Biochemist: The target is a polymer-forming cytoskeletal protein from a Gammaproteobacteria bacterium, possibly just one domain, and the binder is a nanobody.

Target sequence: MFKRRMLDSAEGASTYIAPTTKITGTLSGKGSYVFCGEMNGDCDIEGPVTLAAGARWKGTLRASDVVVAGRIDGDVIANHRIEVGETAHIAGSLAGRSIAVAEGAVIEGDIKVTNGSSPQEFKEKRNVPVAMKAG

Starting nanobody: EVQLVESGGGLVQTGDSLRLSCAASGSIIIGFPTAWFRQAPGKQRELVARVSDDGSTEYADFAKVRFTISRDTAKQTVYLQMSSLRPEDTAVYYCAVRLLLSTYWGQGTQVTVSS

The predicted pose of the binder on its target:
Amino acid sequence: MFKRRMLDSAEGASTYIAPTTKITGTLSGKGSYVFCGEMNGDCDIEGPVTLAAGARWKGTLRASDVVVAGRIDGDVIANHRIEVGETAHIAGSLAGRSIAVAEGAVIEGDIKVTNGSSPQEFKEKRNVPVAMKAG
Amino acid sequence: EVQLVESGGGLVQTGDSLRLSCAASGSIIIGFPTAWFRQAPGKQRELVARVSDDGSTEYADFAKVRFTISRDTAKQTVYLQMSSLRPEDTAVYYCAVRLLLSTYWGQGTQVTVSS
């Protein structure tokens, strides 16, 4: 279901990293990525990235949208949305504009809700003024 | 799994106000598009109001003047403030949140407006 949904909605190139694949290095690109294997390093992808259940990542995962169902030792940074599934284990921090964490997920770092193009820690309620919603 | 819980419904009189609340149980949901729908007996479920991930709002015509949707990020709660209630507002009110993979619905809360 998880992989099939990404392939069914392919708007441009899709990249699939099989469970037996190990990558060490830096990855950048555009389009949809599904990681089912192992990654040691960082990425900066313009598009959605899925870290599938059973997958392992060591380093920083930066993308437009991120779905985490596997394990990451490092930080997840999305320009937009992060969804963390019940099987996920994140030994690091999350930063995104919208963040959902399912019951059962393990997160050992901070959850930072961003207000724009760059992440900021959510520190004060005044950062979400009610009057600006009337715009 | 995401479970949404609505609260704040009840029996009120014409002209009264109510505030409905929607929050996730056991999950953290911050900043995803959230909407209120309603369904009266024998009718189709219809949109009442929506708040997008950027905070912008959209209302059904019947709700534009009398209802306000809002989000409290600190409490992880989305509200529907209903004012000047009328008997035709009687319905079960549902909240829904659209995540990346699925849309999740609450069980609904009954609002009954008497004459």
């Amino acid at each position: 279901m998880f992989k099939r949904r990404m392939l069914d909605s392919a708007e441009g190139a899709s990249t699939y990293i099989a469970p037996t694949t190990k990558i060490t290095g830096t990855l950048s690109g555009k389009g949809s990525y599904v990681f089912c294997g192992e990654m040691n390093g960082d990425c900066d992808i313009e598009g959605p990235v899925t870290l599938a259940a059973g997958a392992r990542w060591k380093g920083t995962l930066r993308a437009s949208d991120v779905v985490v169902a596997g394990r990451i030792d490092g930080d997840v940074i999305a320009n937009h949305r992060i969804e963390v599934g019940e099987t996920a284990h994140i030994a690091g921090s999350l930063a995104g504009r919208s963040i959902a964490v399912a019951e059962g997920a393990v997160i050992e770092g901070d959850i930072k809700v961003t207000n724009g193009s760059s992440p900021q820690e959510f520190k004060e309620k005044r950062n979400v003024p009610v009057a600006m919603k009337a715009g | 799994e995401v479970q949404l819980v609505e609260s704040g419904g009840g029996l009120v009189q014409t002209g009264d106000s109510l505030r409905l609340s929607c929050a996730a149980s056991g999950s953290i949901i911050i900043g995803f598009p959230t909407a209120w729908f309603r369904q009266a007996p024998g009718k189709q479920r219809e949109l009442v109001a929506r708040v997008s991930d950027d905070g912008s709002t959209e209302y059904a015509d019947f709700a534009k003047v009398r209802f306000t949707i809002s989000r409290d990020t600190a409490k992880q709660t989305v509200y529907l403030q209903m004012s000047s209630l009328r008997p035709e507002d009687t319905a079960v009110y549902y909240c829904a949140v659209r995540l990346l993979l699925s849309t999740y619905w609450g069980q609904g809360t009954q609002v009954t407006v008497s004459s």

Where is the site?

Structural biologist: Mainly on the target's strands at Asp65–Val67, Arg81–Val84 and Ser98–Ala102, with neighbouring loops. Numbering is sequential along each chain, not by an antibody scheme. All structures and binding outcomes here are computed, not measured.

Biochemist: How would you characterise the impact of the nanobody's CDR1 mutation p.Ile30Asn on the bound state?

Structural biologist: It is predicted to be greatly destabilised. Ile30 pairs its backbone with the target's Ile99 and rests against target Val113. With Asn, no reliable pose emerges, suggesting that this spot needs a hydrophobic side chain.

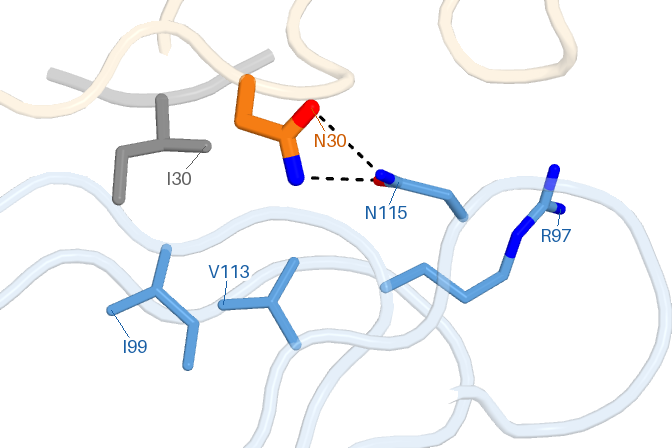
The p.Ile30Asn mutation near target Ile99 and Val113, with the old side chain gray, the new one orange and target residues blue. Throughout, dashed lines are the polar contacts of just the one model drawn; the text follows the consensus of the predictions, so the two can differ.

Biochemist: Does p.Gly31Gln, next door, damage binding?

Structural biologist: It doesn't; predicted binding improves, making this candidate the current lead. Gly31 offers only a backbone hydrogen bond to the target's Ser98. In a shifted pose, Gln keeps that bond, packs against Ser98 and hydrogen-bonds to the backbone of target Arg97, plausibly adding an anchor.

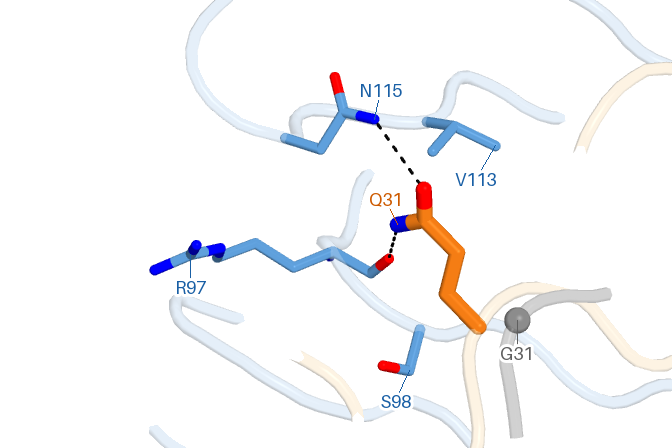
The p.Gly31Gln mutation beside target Arg97 and Ser98.

Biochemist: Is binding better after p.Ile30Tyr, or not?

Structural biologist: Not. The prediction is worse. Tyr keeps the current lead's contacts with target Ile99, Val113 and Phe122, and the binder's Ile28 gains one with target Arg126, so the contacts don't explain the loss.

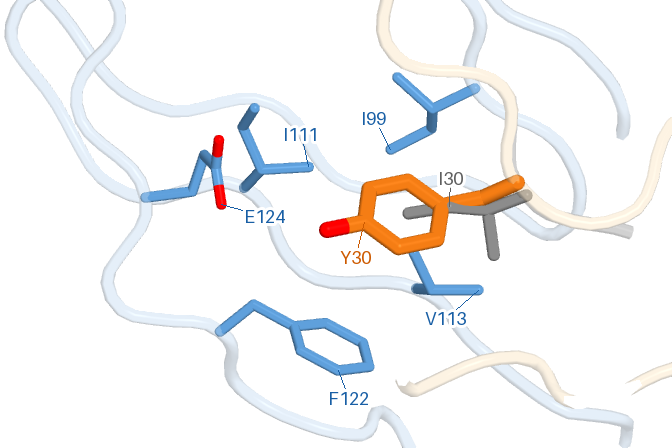
The p.Ile30Tyr mutation with target Ile99, Val113 and Phe122.

Biochemist: Would p.Asp53Tyr, in CDR2, bind more weakly than the current lead, or more strongly?

Structural biologist: Much more weakly, the predictions say. Asp53 hydrogen-bonds to the target's His80 and forms a salt bridge with its Arg81. Tyr yields no dependable pose, perhaps because a bulky neutral ring cannot replace a small carboxylate.

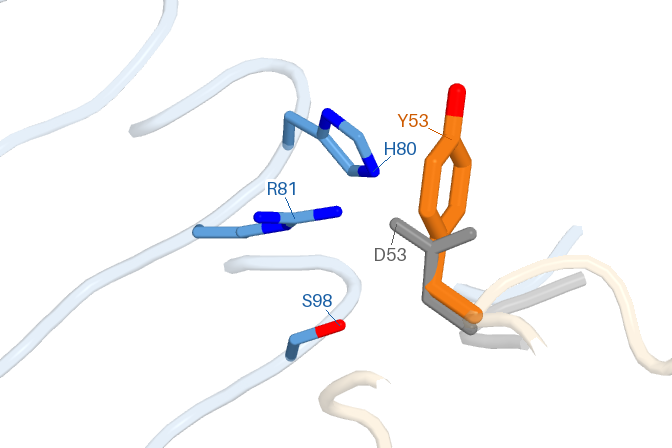
The p.Asp53Tyr variant laid onto the earlier pose, near target His80 and Arg81.

Biochemist: Is p.Ile30Ala expected to enhance affinity or reduce it?

Structural biologist: It is expected to reduce it sharply, with no convincing placement on the target. A methyl group is probably too short to cover target Val113 and Phe122 as Ile does.

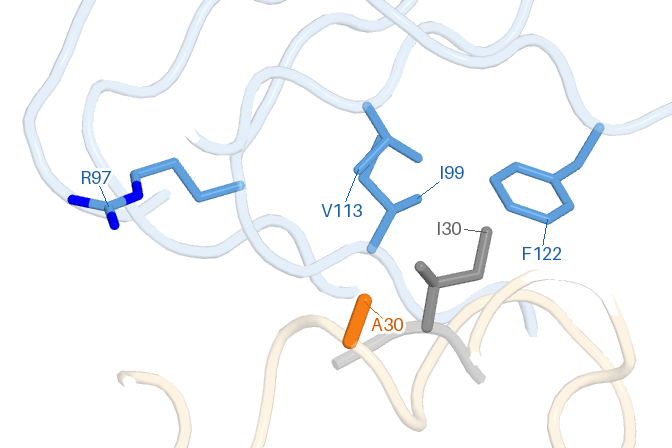
The p.Ile30Ala variant laid onto the earlier pose, near target Val113 and Phe122.

Biochemist: Can p.Phe32Leu, in CDR1, out-bind the current lead?

Structural biologist: No, it is predicted to fall far short. Phe32 lies across the target's Arg81, Ser98, Ile99 and Ala100, bridging neighbouring strands. Leu gives no trustworthy pose, so hydrophobicity alone seems insufficient.

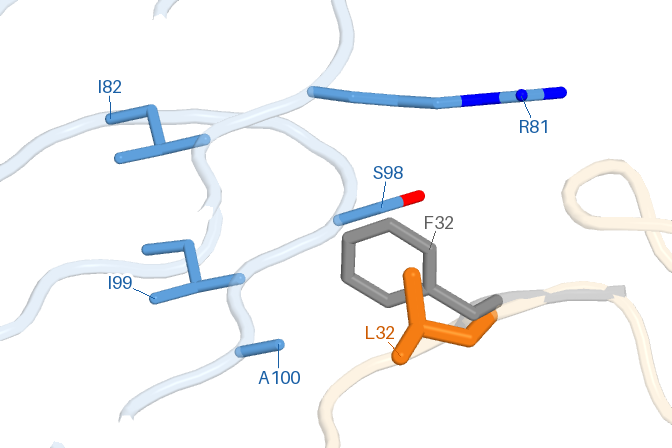
The p.Phe32Leu variant laid onto the earlier pose, near target Arg81 and Ser98–Ala100.

Biochemist: What does p.Leu99Met, in CDR3, do to the bound state?

Structural biologist: The modelled complex is destabilised. Leu99 touches the target's Glu83 and Ala100, whereas Met retains only Glu83. The pose moves, and the binder's Leu101 loses its packing and backbone hydrogen bond with Glu83. Branched Leu may seat the loop better than flexible Met.

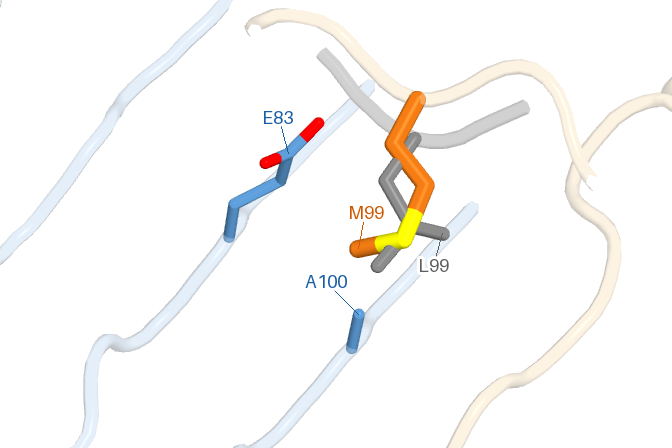
The p.Leu99Met mutation beside target Glu83 and Ala100.

Biochemist: Assess whether the adjacent p.Leu100Ile harms binding.

Structural biologist: It doesn't; computed binding improves, and this becomes the current lead, with Gln31 retained. Like Leu, Ile packs against target Val67, Arg81 and Glu83, with a backbone hydrogen bond to Glu83. As the pose adjusts, it trades target Asp65 for Met6 and Ile82, nonpolar neighbours that probably suit it better.

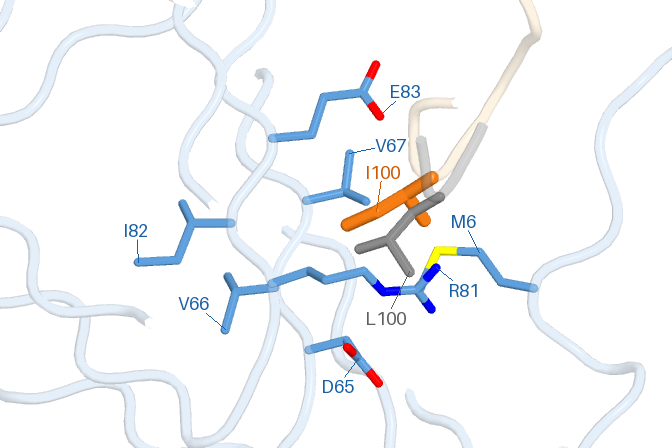
The p.Leu100Ile mutation among target Met6, Asp65, Val67 and Arg81–Glu83.

Biochemist: Is binding any better after p.Leu101Phe, also in CDR3?

Structural biologist: No, it is predicted to be far worse. Leu101 contacts target Val67 and Glu83, and its backbone hydrogen-bonds to Glu83. Phe keeps only Val67 in an altered pose, so the larger ring may push the loop away from Glu83.

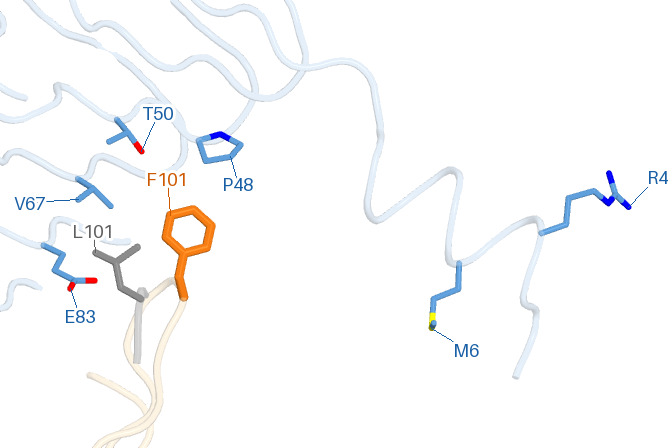
The p.Leu101Phe mutation near target Val67 and Glu83.

Biochemist: Would p.Asp53Gln be weaker or stronger than the current lead?

Structural biologist: Far weaker, by prediction. Asp53 now hydrogen-bonds to target His80 without the salt bridge. Gln can hydrogen-bond too, yet no credible pose forms, hinting that length or charge matters.

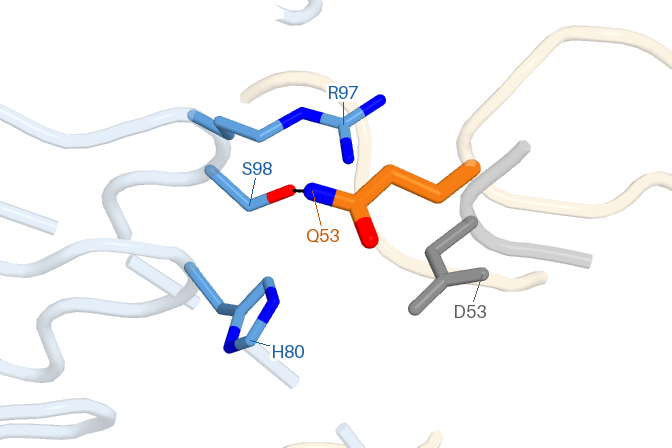
The p.Asp53Gln mutation near target His80 and Arg97.

Biochemist: Should p.Asp53Leu be affinity-enhancing or affinity-reducing?

Structural biologist: It is expected to be strongly reducing, again without a reliable pose. Leu is nearer Asp in shape, but its side chain has no charge and cannot hydrogen-bond to target His80, so shape alone appears inadequate.

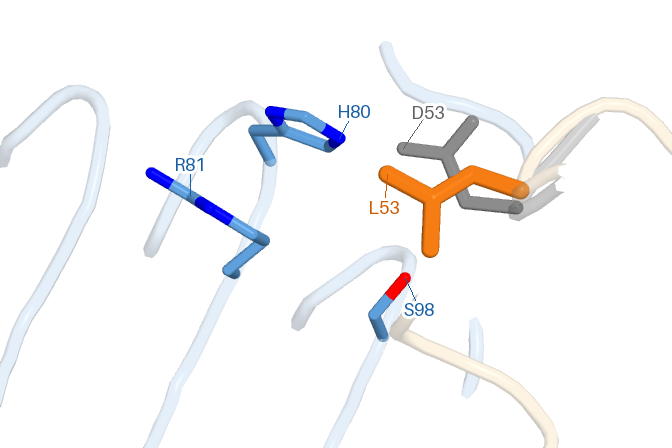
The p.Asp53Leu variant laid onto the earlier pose, near target His80 and Arg81.

Biochemist: Can p.Phe32Asn beat the current lead?

Structural biologist: No, predicted binding falls far below it, and the docking is uncertain. A small polar amide presumably cannot replace the ring's broad contact with target Arg81 and Ser98–Ala100.

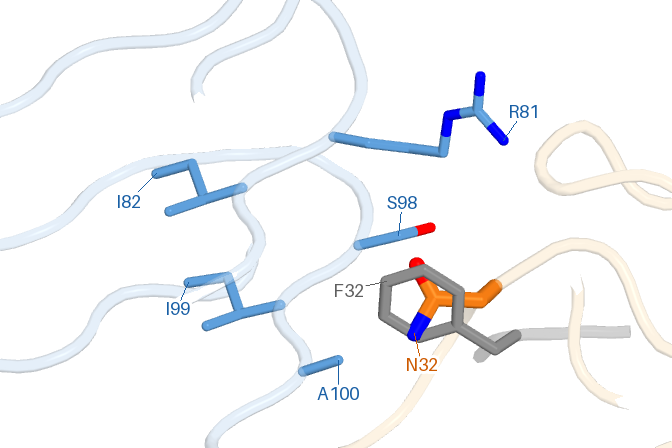
The p.Phe32Asn mutation near target Arg81 and Ser98–Ala100.

Biochemist: How does p.Ile100Thr affect the bound state?

Structural biologist: The predicted destabilisation is large. Thr keeps the backbone hydrogen bond to target Glu83 and adds another, but loses all of Ile's packing. The binder's Phe32 gains contact with Glu83, while its Leu101 lets go of both Val67 and Glu83. The extra bond apparently cannot repay the lost nonpolar contact.

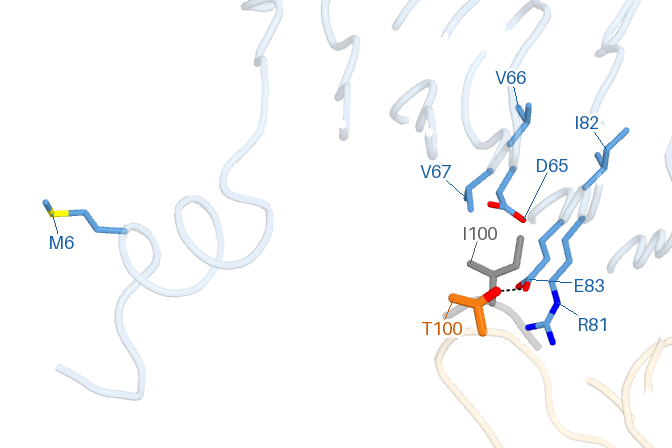
The p.Ile100Thr mutation among target Val67 and Arg81–Glu83.

Biochemist: Does p.Ser27Tyr, in CDR1, damage binding?

Structural biologist: It doesn't; modelled binding improves, and this is now the current lead, keeping Gln31 and Ile100. Ser27 hydrogen-bonds to the backbone of target Glu103, whereas Tyr lies along target Ala100, Val101 and Ala102. With the shifted pose, the binder's Gly26 pairs backbones with Glu103 and its Gln31 packs against Ser98, although its Ile28 stops packing against Val101. The small alanines plausibly leave room for a ring.

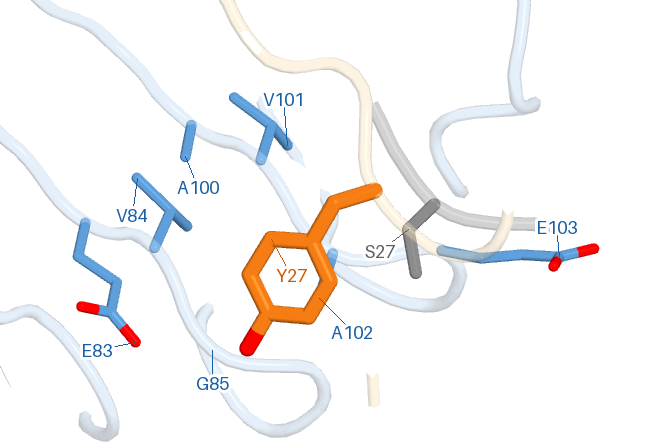
The p.Ser27Tyr mutation beside target Ala100–Glu103.

Biochemist: Is binding better after p.Ile29Leu in the same loop, or not?

Structural biologist: Not. It is predicted to be worse. Ile29 only grazes target Ile99 and Ala100, while Leu settles against Ala100. The binder's Asp53 gains contact with target Arg97, but its Leu99 loses Ala100 and its Gln31 no longer packs against Ser98. The new contact may come at its neighbours' expense.

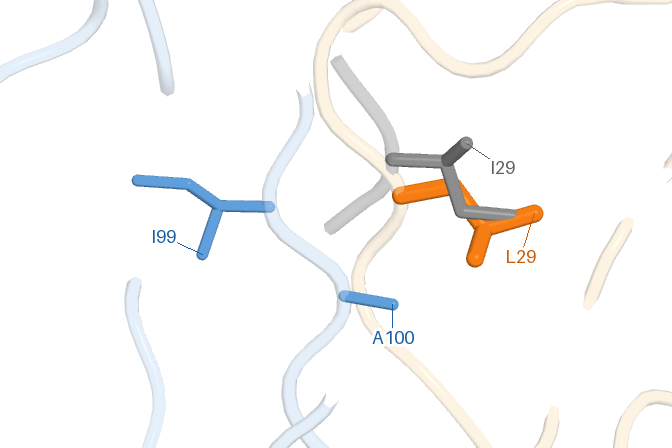
The p.Ile29Leu mutation beside target Ile99 and Ala100.

Biochemist: Would p.Phe32Tyr bind more weakly or more strongly than the current lead?

Structural biologist: Much more weakly in the prediction, with no dependable pose. Tyr only adds a hydroxyl, suggesting that the space by target Arg81 and Ser98–Ala100 fits Phe closely.

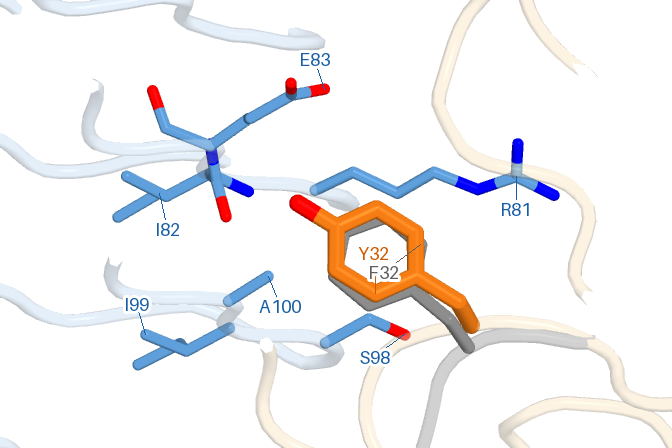
The p.Phe32Tyr variant laid onto the earlier pose, near target Arg81 and Ser98–Ala100.

Biochemist: Is p.Thr103Asn, in CDR3, expected to raise affinity or lower it?

Structural biologist: It is expected to lower it greatly. Thr103 rests against the target's Phe2, whereas Asn makes no persistent target contact. Thr's methyl group may suit that ring better than an amide does.

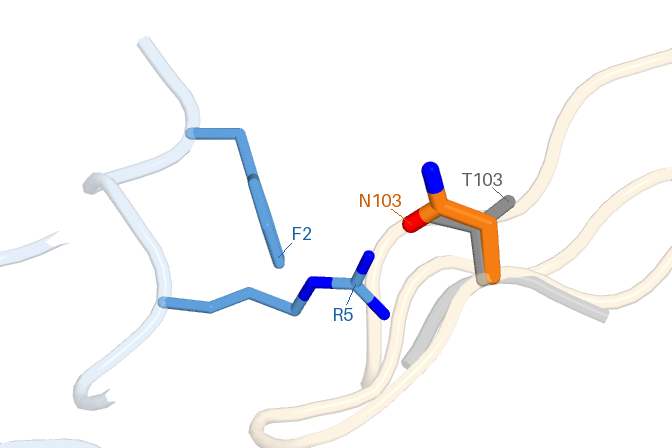
The p.Thr103Asn mutation near target Phe2 and Arg5.

Biochemist: Which candidate is best overall?

Structural biologist: The one combining p.Gly31Gln, p.Leu100Ile and p.Ser27Tyr. It is predicted to bind far better than the start, with a confidently modelled interface.

Final nanobody: EVQLVESGGGLVQTGDSLRLSCAASGYIIIQFPTAWFRQAPGKQRELVARVSDDGSTEYADFAKVRFTISRDTAKQTVYLQMSSLRPEDTAVYYCAVRLILSTYWGQGTQVTVSS

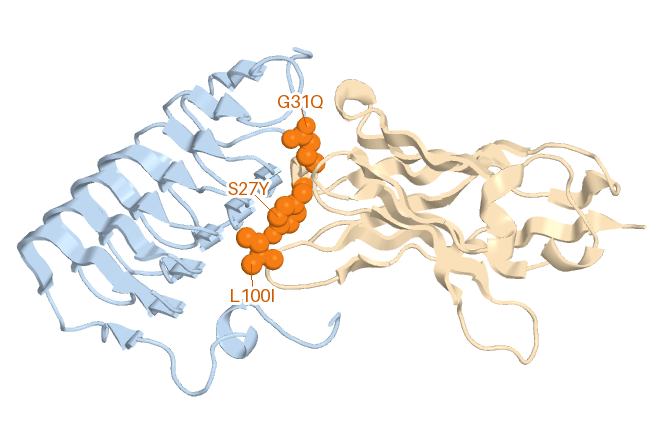
The final complex, with the target pale blue, the binder pale orange and side chains that differ from the start as orange spheres.

Biochemist: So what does this target want from a binder?

Structural biologist: The predictions favor a CDR1 that pairs like an extra strand, with binder Gly26, Ile28 and Ile30 bonding to the backbone of target Glu103, Val101 and Ile99. Along it, they favor Tyr27 over the target's Ala100–Ala102, Ile30 against its Val113, Gln31 reaching its Arg97 backbone, and Phe32 spanning its strands.

In CDR2, they favor the short, acidic Asp53 beside target His80. In CDR3, they favor branched aliphatic side chains at 99–101, packing around target Val67, Glu83 and Ala100 while preserving the backbone bonds to Glu83, plus Thr103 against target Phe2.

Avoid polar replacements at binder positions 30, 32 and 100, shrinking Ile30, rings at 30 or 101, and neutral substitutes for Asp53. Even conservative changes at 29, 32 and 99 cost predicted binding, so shape appears to matter alongside chemistry.